Side-chain changes in a nanobody designed against a rhodanese-related sulfurtransferase

The target was a rhodanese-related sulfurtransferase from Micrococcaceae.

Target sequence: MTINELLLESRVGLERVHPADLDREMAAGALVVDTRPVDQRDRDGDLPGAVIIDRNVLEWRLDPSSPHRLPIADDPGRRIIVVCNEGYSSSLAAHTLQRLGLKRATDLIGGFQAWAALRKQYD

Starting nanobody sequence: EVQLLESGGGEVQPGGSLRLSCAASGFTLSRFETSWYRQAPGKQREWVSEIYPSGATLYAESVKGRFTISRDNAKNTLYLQMSSLRAEDTAVYYCAKEDYSSGQPGKIHWGQGTLVTVKP

Backbone model:
Amino acid sequence: MTINELLLESRVGLERVHPADLDREMAAGALVVDTRPVDQRDRDGDLPGAVIIDRNVLEWRLDPSSPHRLPIADDPGRRIIVVCNEGYSSSLAAHTLQRLGLKRATDLIGGFQAWAALRKQYD
Amino acid sequence: EVQLLESGGGEVQPGGSLRLSCAASGFTLSRFETSWYRQAPGKQREWVSEIYPSGATLYAESVKGRFTISRDNAKNTLYLQMSSLRAEDTAVYYCAKEDYSSGQPGKIHWGQGTLVTVKP
Repeated sequence: MTINELLLESRVGLERVHPADLDREMAAGALVVDTRPVDQRDRDGDLPGAVIIDRNVLEWRLDPSSPHRLPIADDPGRRIIVVCNEGYSSSLAAHTLQRLGLKRATDLIGGFQAWAALRKQYD
Repeated sequence: EVQLLESGGGEVQPGGSLRLSCAASGFTLSRFETSWYRQAPGKQREWVSEIYPSGATLYAESVKGRFTISRDNAKNTLYLQMSSLRAEDTAVYYCAKEDYSSGQPGKIHWGQGTLVTVKP
């Protein structure tokens, strides 16, 4: 198995979110999670309205059974949209979250960079 | 080294207001999530509120609509504006920063706390 095959398998069942739909998903109550490290956020800016969880601890912070969970991570039915820089590691992460029972976990197509590029076109 | 110093606690009548401050050093407050916790006498420490670099804010249900978390990036200071205070809000209030740099659920850096007493 290659990483590209694993990525394709991980994306089955995610119903991934297009950058143009992110604001609508957030307004509908989705928890948008920015996993980019601080140096990328300093360089490229924050994703407005997102909670921030370091990729290294993401699963522990979102698993409702974890003693390290975010206090608001108490609903396995929550819509969660994981954001990384370009939409690769977030797909692996979202698949893992679904295996933890977070059935509505997914990720952002193209990551922060695709979202930022789309916003630049409006300017 | 991460250091957090709370202030602004005191006695207040029910329905009153207080503003708590947390002076942070050893890290840039605007780059990391930071939070308020509280511990009432004989109770476990409980989460109150959290603010993210993105501007996102989260609140425990028991304080939603009455408390507002904010920060002043120039002063590297976290705030908790408390209003409509009730007897059950009596607690020592702590600011906190979690450290996940090791890739494991990690150390929480706590302040020493500031006491808020809402009179009966």

Every structure and outcome described here reflects a computed prediction of the interface rather than a laboratory measurement.

The first variant, p.Ser54Asn in the nanobody's CDR2 loop (numbered sequentially along the chain), had a weaker modelled interaction than the starting design. Ser54 had formed a hydrogen bond to the backbone of target Ala50, whereas with asparagine the nanobody could not be placed reliably. Asparagine can also form hydrogen bonds, but its longer side chain may not have fitted so close to the target's main chain.

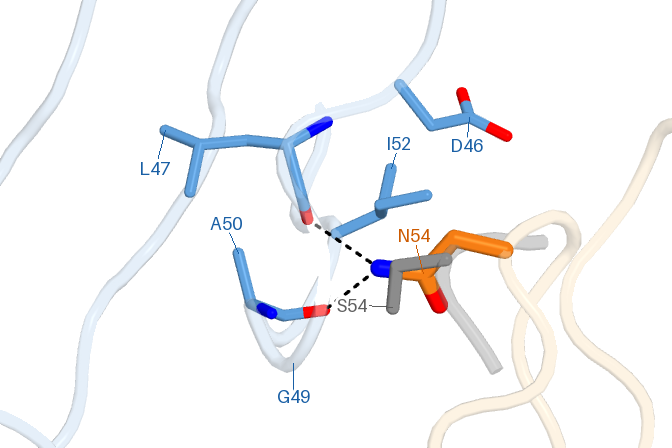
The p.Ser54Asn change near target Asp46, Ala50 and Ile52, with the old side chain in gray, the new one in orange and target residues in blue. Here and below, any dashes link polar atoms that lie close in one sampled model; the text counts only contacts that most of the models share.

With p.Ser54Thr, the modelled interaction again became weaker. Threonine preserved the hydroxyl group that serine had offered to target Ala50, yet no dependable binding arrangement emerged. A hydroxyl alone was evidently insufficient, perhaps because the added methyl group crowded the site or turned the hydroxyl away.

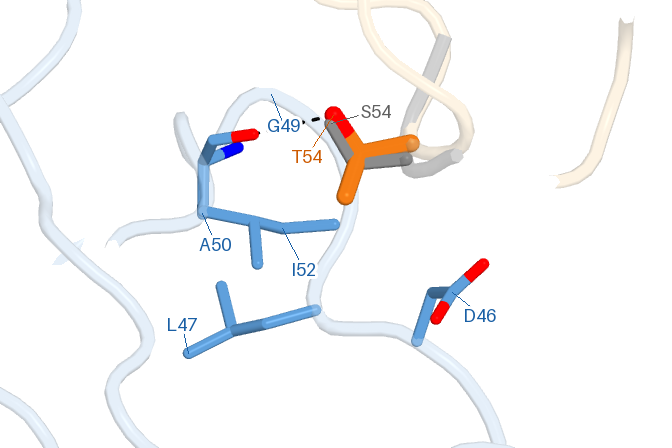
The p.Ser54Thr change near target Asp46, Ala50 and Ile52.

Elsewhere in CDR2, p.Glu50Ile made the modelled interaction much weaker. Glu50 had only grazed target Arg61 and Leu70, and with isoleucine the nanobody's placement became uncertain. Such faint contacts did not account for so large a loss, although a branched hydrophobic side chain might have disturbed the neighboring polar groups.

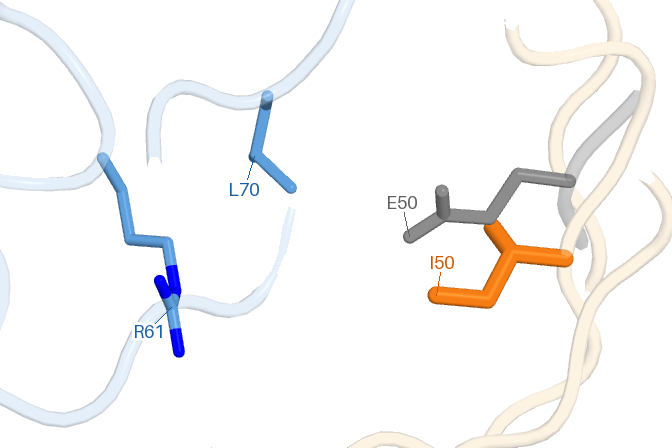
The p.Glu50Ile change with target Arg61 and Leu70.

In CDR1, p.Arg31Asn weakened the modelled interaction, and the starting design remained the running best. Arg31 had rested against target Val38 and Asp42, made a backbone hydrogen bond with target Arg41, and formed a salt bridge with that same Asp42. The variant gave no well-defined complex. Being short and neutral, asparagine probably lacked both the reach and the charge to replace arginine along this target helix.

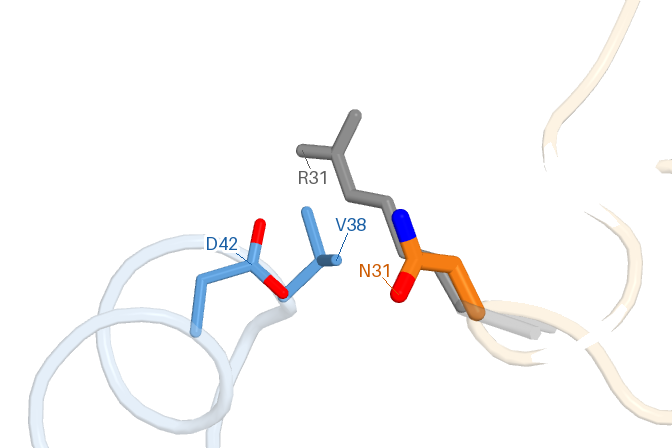
The p.Arg31Asn change with target Val38 and Asp42.

The change p.Glu50Asn made the modelled interaction stronger, and this variant became the running best. Where glutamate had brushed target Arg61 and Leu70, asparagine made no persistent contact, but the surrounding interface shifted. Nanobody Ser54 gained packing against target Asp46, and nanobody Gln104 against target Val57 and His68. Meanwhile, the nanobody lost the salt bridge from Glu98 to target Arg61, the packing of Tyr100 on target Val57, and that of Pro105 on target Trp60. The benefit therefore seemed indirect. Since isoleucine had also removed the negative charge, the small, polar character of asparagine probably mattered too.

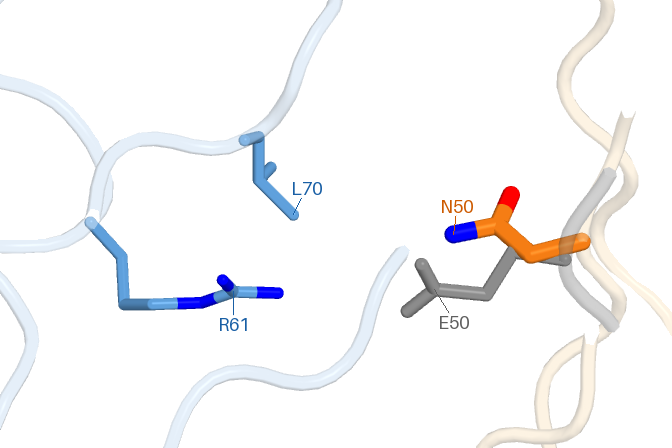
The p.Glu50Asn change with target Arg61 and Leu70.

On this new background, p.Arg31Lys gave a weaker modelled interaction. Lysine kept the salt bridge to target Asp42, so a positive charge was not the whole requirement. In CDR3, nanobody Gln104 lost its contacts with target Val57 and His68, while nanobody Pro105 gained one with that histidine. The broad guanidinium group of arginine may have held the nanobody at an angle that the compact amino group of lysine did not reproduce.

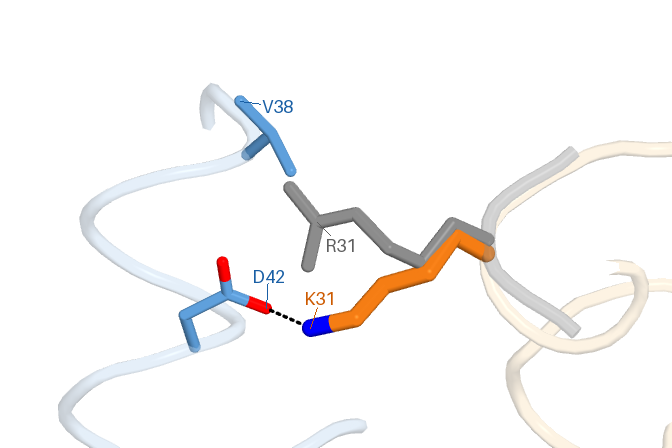
The p.Arg31Lys change with target Val38 and Asp42.

The CDR2 variant p.Pro53Val showed a much weaker modelled interaction. Pro53 had lain against target Ile52, and its replacement left the complex without a reliable arrangement. Valine is also hydrophobic, which suggested that the proline ring mattered for its shape or for its restraint on the loop backbone, between two other residues that touched the target.

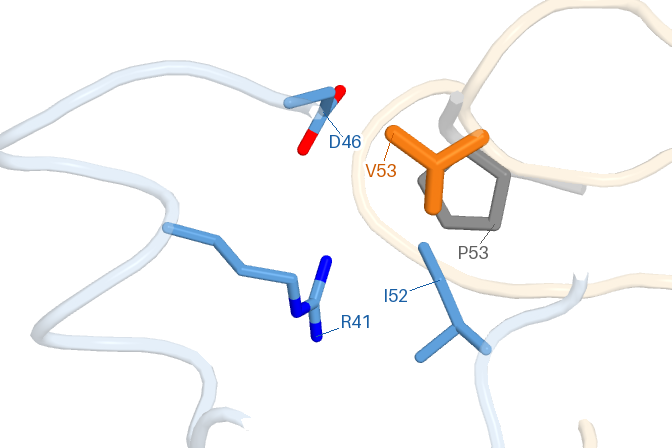
The p.Pro53Val change with target Arg41, Asp46 and Ile52.

In CDR3, p.Gln104Ala strengthened the modelled interaction and joined Asn50 in the running best. Glutamine had contacted target Val57, Trp60 and His68. Alanine retained the latter two, and neighboring nanobody Pro105 gained packing against target His68. A methyl group may have suited this largely nonpolar, aromatic patch better than a flexible side chain whose amide is costly to withdraw from water.

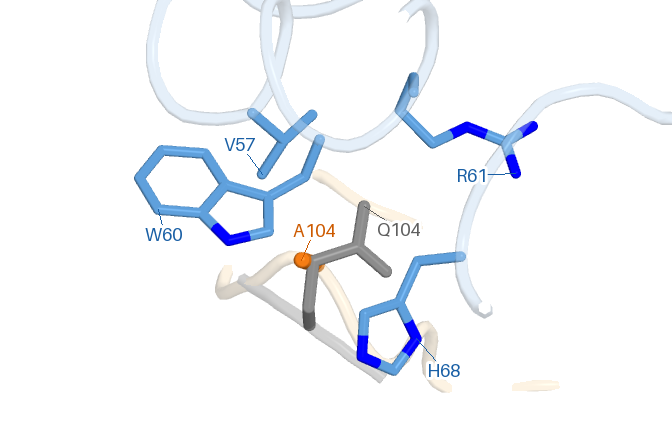
The p.Gln104Ala change with target Val57, Trp60, Arg61 and His68.

When p.Glu33Tyr was introduced in CDR1, the modelled interaction became much weaker. In the running best, Glu33 formed a salt bridge with target Arg61; with tyrosine, no trustworthy placement was found. The change both removed a complementary charge and inserted a bulky ring, and either could have caused the loss.

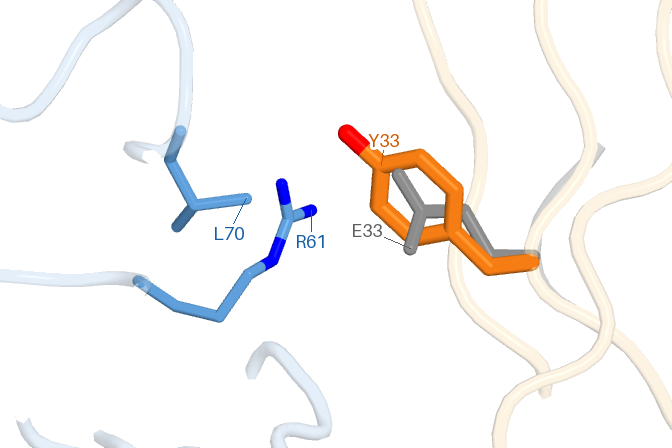
The p.Glu33Tyr variant laid onto the earlier design's pose, with target Arg61 and Leu70.

The CDR3 change p.Tyr100Asp also left the modelled interaction much weaker. Tyr100 had packed against target Arg61, whereas aspartate only skimmed target Asp54, a residue of like charge. Nanobody Ser54 lost its contact with target Asp46, and nanobody Ala104 lost those with target Trp60 and His68. Nanobody Glu98 gained packing and a salt bridge with target Arg61, and nanobody Pro105 met target Trp60, but these did not compensate. A broad ring against the arginine appeared more useful here than a negative charge.

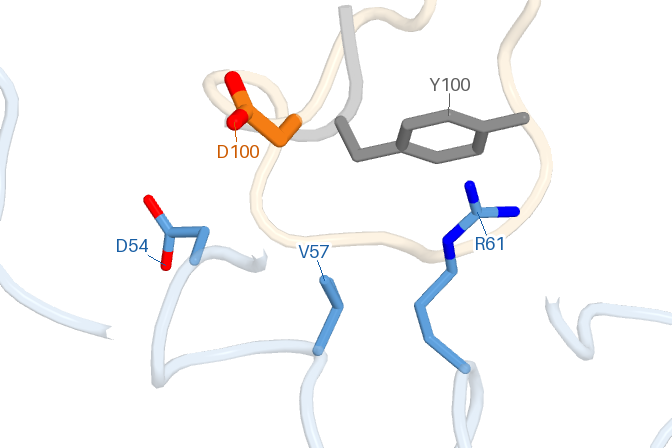
The p.Tyr100Asp change with target Asp54, Val57 and Arg61.

With p.Ala104Val, the modelled interaction grew stronger, so the running best now carried Asn50 and Val104. Valine kept alanine's contacts with target Trp60 and His68 and reached target Val57 and Arg61 as well. Its compact, branched side chain probably filled the patch more completely without bringing back the polarity and flexibility of glutamine.

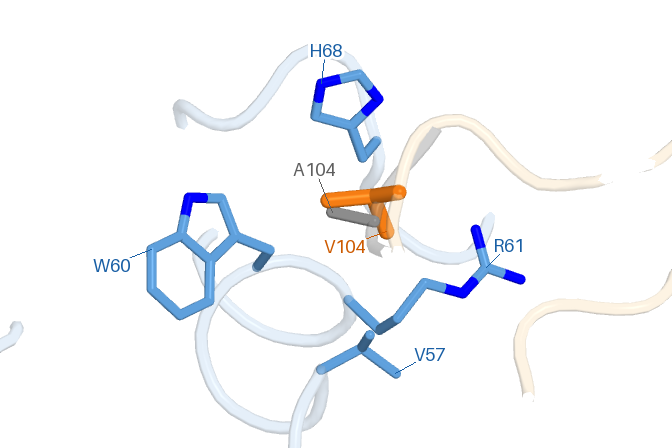
The p.Ala104Val change with target Val57, Trp60, Arg61 and His68.

Back in CDR2, p.Tyr52Asp greatly weakened the modelled interaction. Tyr52 had covered target Val51 and Ile52, and the aspartate variant could not be positioned with any certainty. A short, charged side chain was probably a poor partner for these hydrophobic residues, offering little packing surface and preferring to stay hydrated.

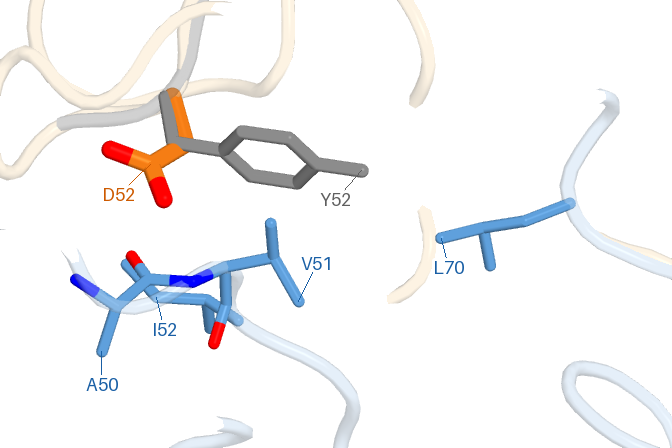
The p.Tyr52Asp variant laid onto the earlier design's pose, with target Ala50, Val51, Ile52 and Leu70.

At the same position, p.Tyr52Phe left the modelled interaction essentially unchanged, and the running best kept tyrosine. Phenylalanine preserved the packing against target Val51 and Ile52. Taken with the aspartate variant, this suggested that the ring did the useful work and that the hydroxyl was dispensable.

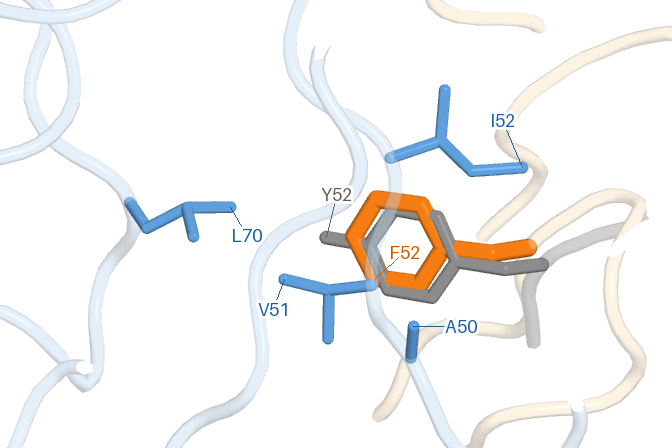
The p.Tyr52Phe change with target Ala50, Val51, Ile52 and Leu70.

The variant p.Tyr100Glu had a much weaker modelled interaction. Tyrosine's packing against target Arg61 gave way to a glancing contact with target Ile52. In addition, nanobody framework residue Trp47 parted from target Ile72, and nanobody Ser54 from target Asp46. The longer acid thus also failed to replace the ring, a reminder that a nearby arginine does not guarantee a salt bridge.

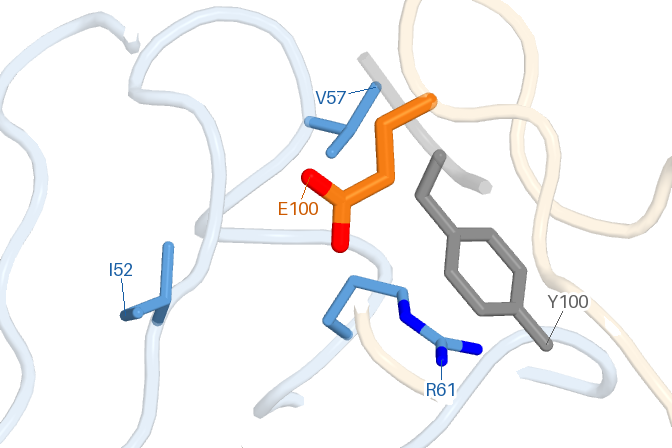
The p.Tyr100Glu change with target Ile52, Val57 and Arg61.

After p.Ser54His, the modelled interaction was much weaker. In the running best, Ser54 both nestled against target Asp46 and hydrogen-bonded to the backbone of target Ala50, while histidine yielded no convincing complex. Asparagine, threonine and histidine are all larger than serine, so limited room was the simplest inference covering all three.

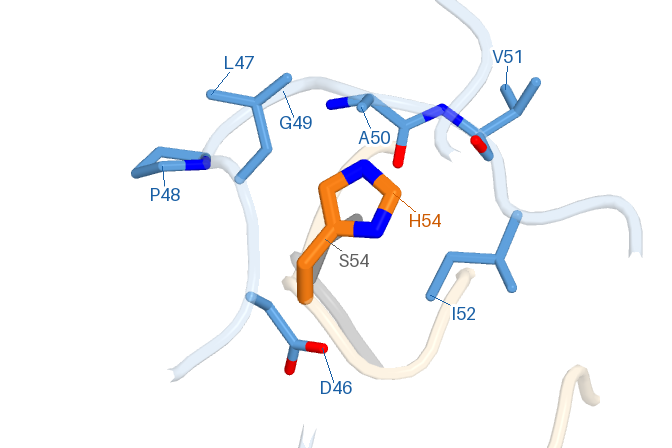
The p.Ser54His variant laid onto the earlier design's pose, with target residues Asp46 through Ile52.

The nearby change p.Ala56Gly made no appreciable difference to the modelled interaction and was not carried forward. Alanine had sat against target Gly49, while glycine made only marginal contact with target Gly49 and Ala50. The methyl group apparently contributed little, even though it touched the target.

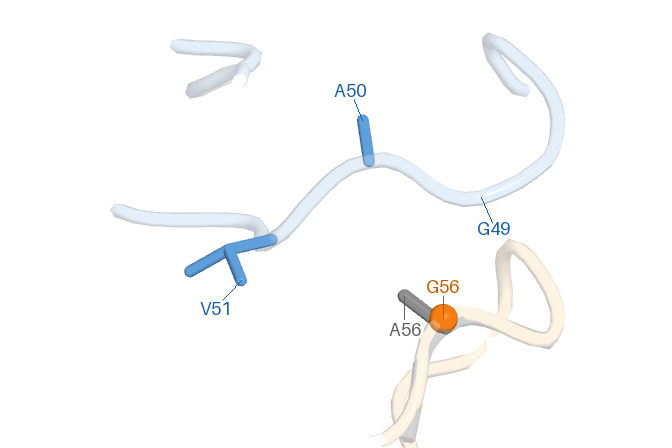
The p.Ala56Gly change with target Gly49, Ala50 and Val51.

In CDR3, p.Val104Arg made the modelled interaction much weaker. Valine had fitted against target Val57, Trp60, Arg61 and His68, but arginine merely brushed the first of these. A new hydrogen bond from nanobody Tyr100 to target Arg61 did not offset the loss. The incoming side chain was probably too long for the patch, and its positive charge may have been repelled by the target's arginine.

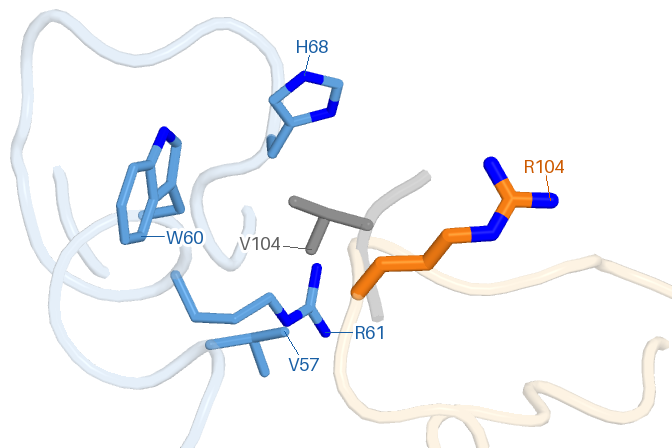
The p.Val104Arg change with target Val57, Trp60, Arg61 and His68.

The best design overall carried p.Glu50Asn and p.Gln104Val, the latter reached by way of alanine. Its modelled interaction was much stronger than that of the starting design, and its interface was predicted with confidence.

Final nanobody sequence: EVQLLESGGGEVQPGGSLRLSCAASGFTLSRFETSWYRQAPGKQREWVSNIYPSGATLYAESVKGRFTISRDNAKNTLYLQMSSLRAEDTAVYYCAKEDYSSGVPGKIHWGQGTLVTVKP

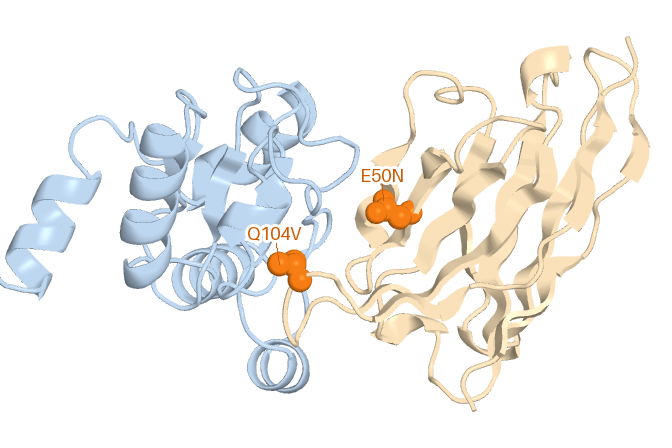
The whole final complex, with the target in pale blue, the nanobody in pale orange and the side chains introduced by p.Glu50Asn and p.Gln104Val as orange spheres.

Taken together, the predictions favored a compact hydrophobic side chain at nanobody position 104, against target Val57, Trp60, Arg61 and His68, with valine the best of those tried. Around target Arg61, they favored keeping the nanobody's aromatic Tyr100 and acidic Glu33, with a small, neutral, polar asparagine at position 50. Opposite target Asp42, they preferred arginine at nanobody position 31, even over lysine.

In CDR2, the predictions favored an aromatic ring at position 52 against target Val51 and Ile52, proline at 53, and a small serine at 54 to meet the backbone of target Ala50, while position 56 accepted alanine or glycine. Nanobody Trp47, Leu58 and Pro105 supplied further packing but were never varied. The changes to avoid, by these predictions, were acids in place of the rings at 52 and 100, larger side chains at 54, tyrosine at 33, isoleucine at 50, valine at 53 and a long, positively charged side chain at 104.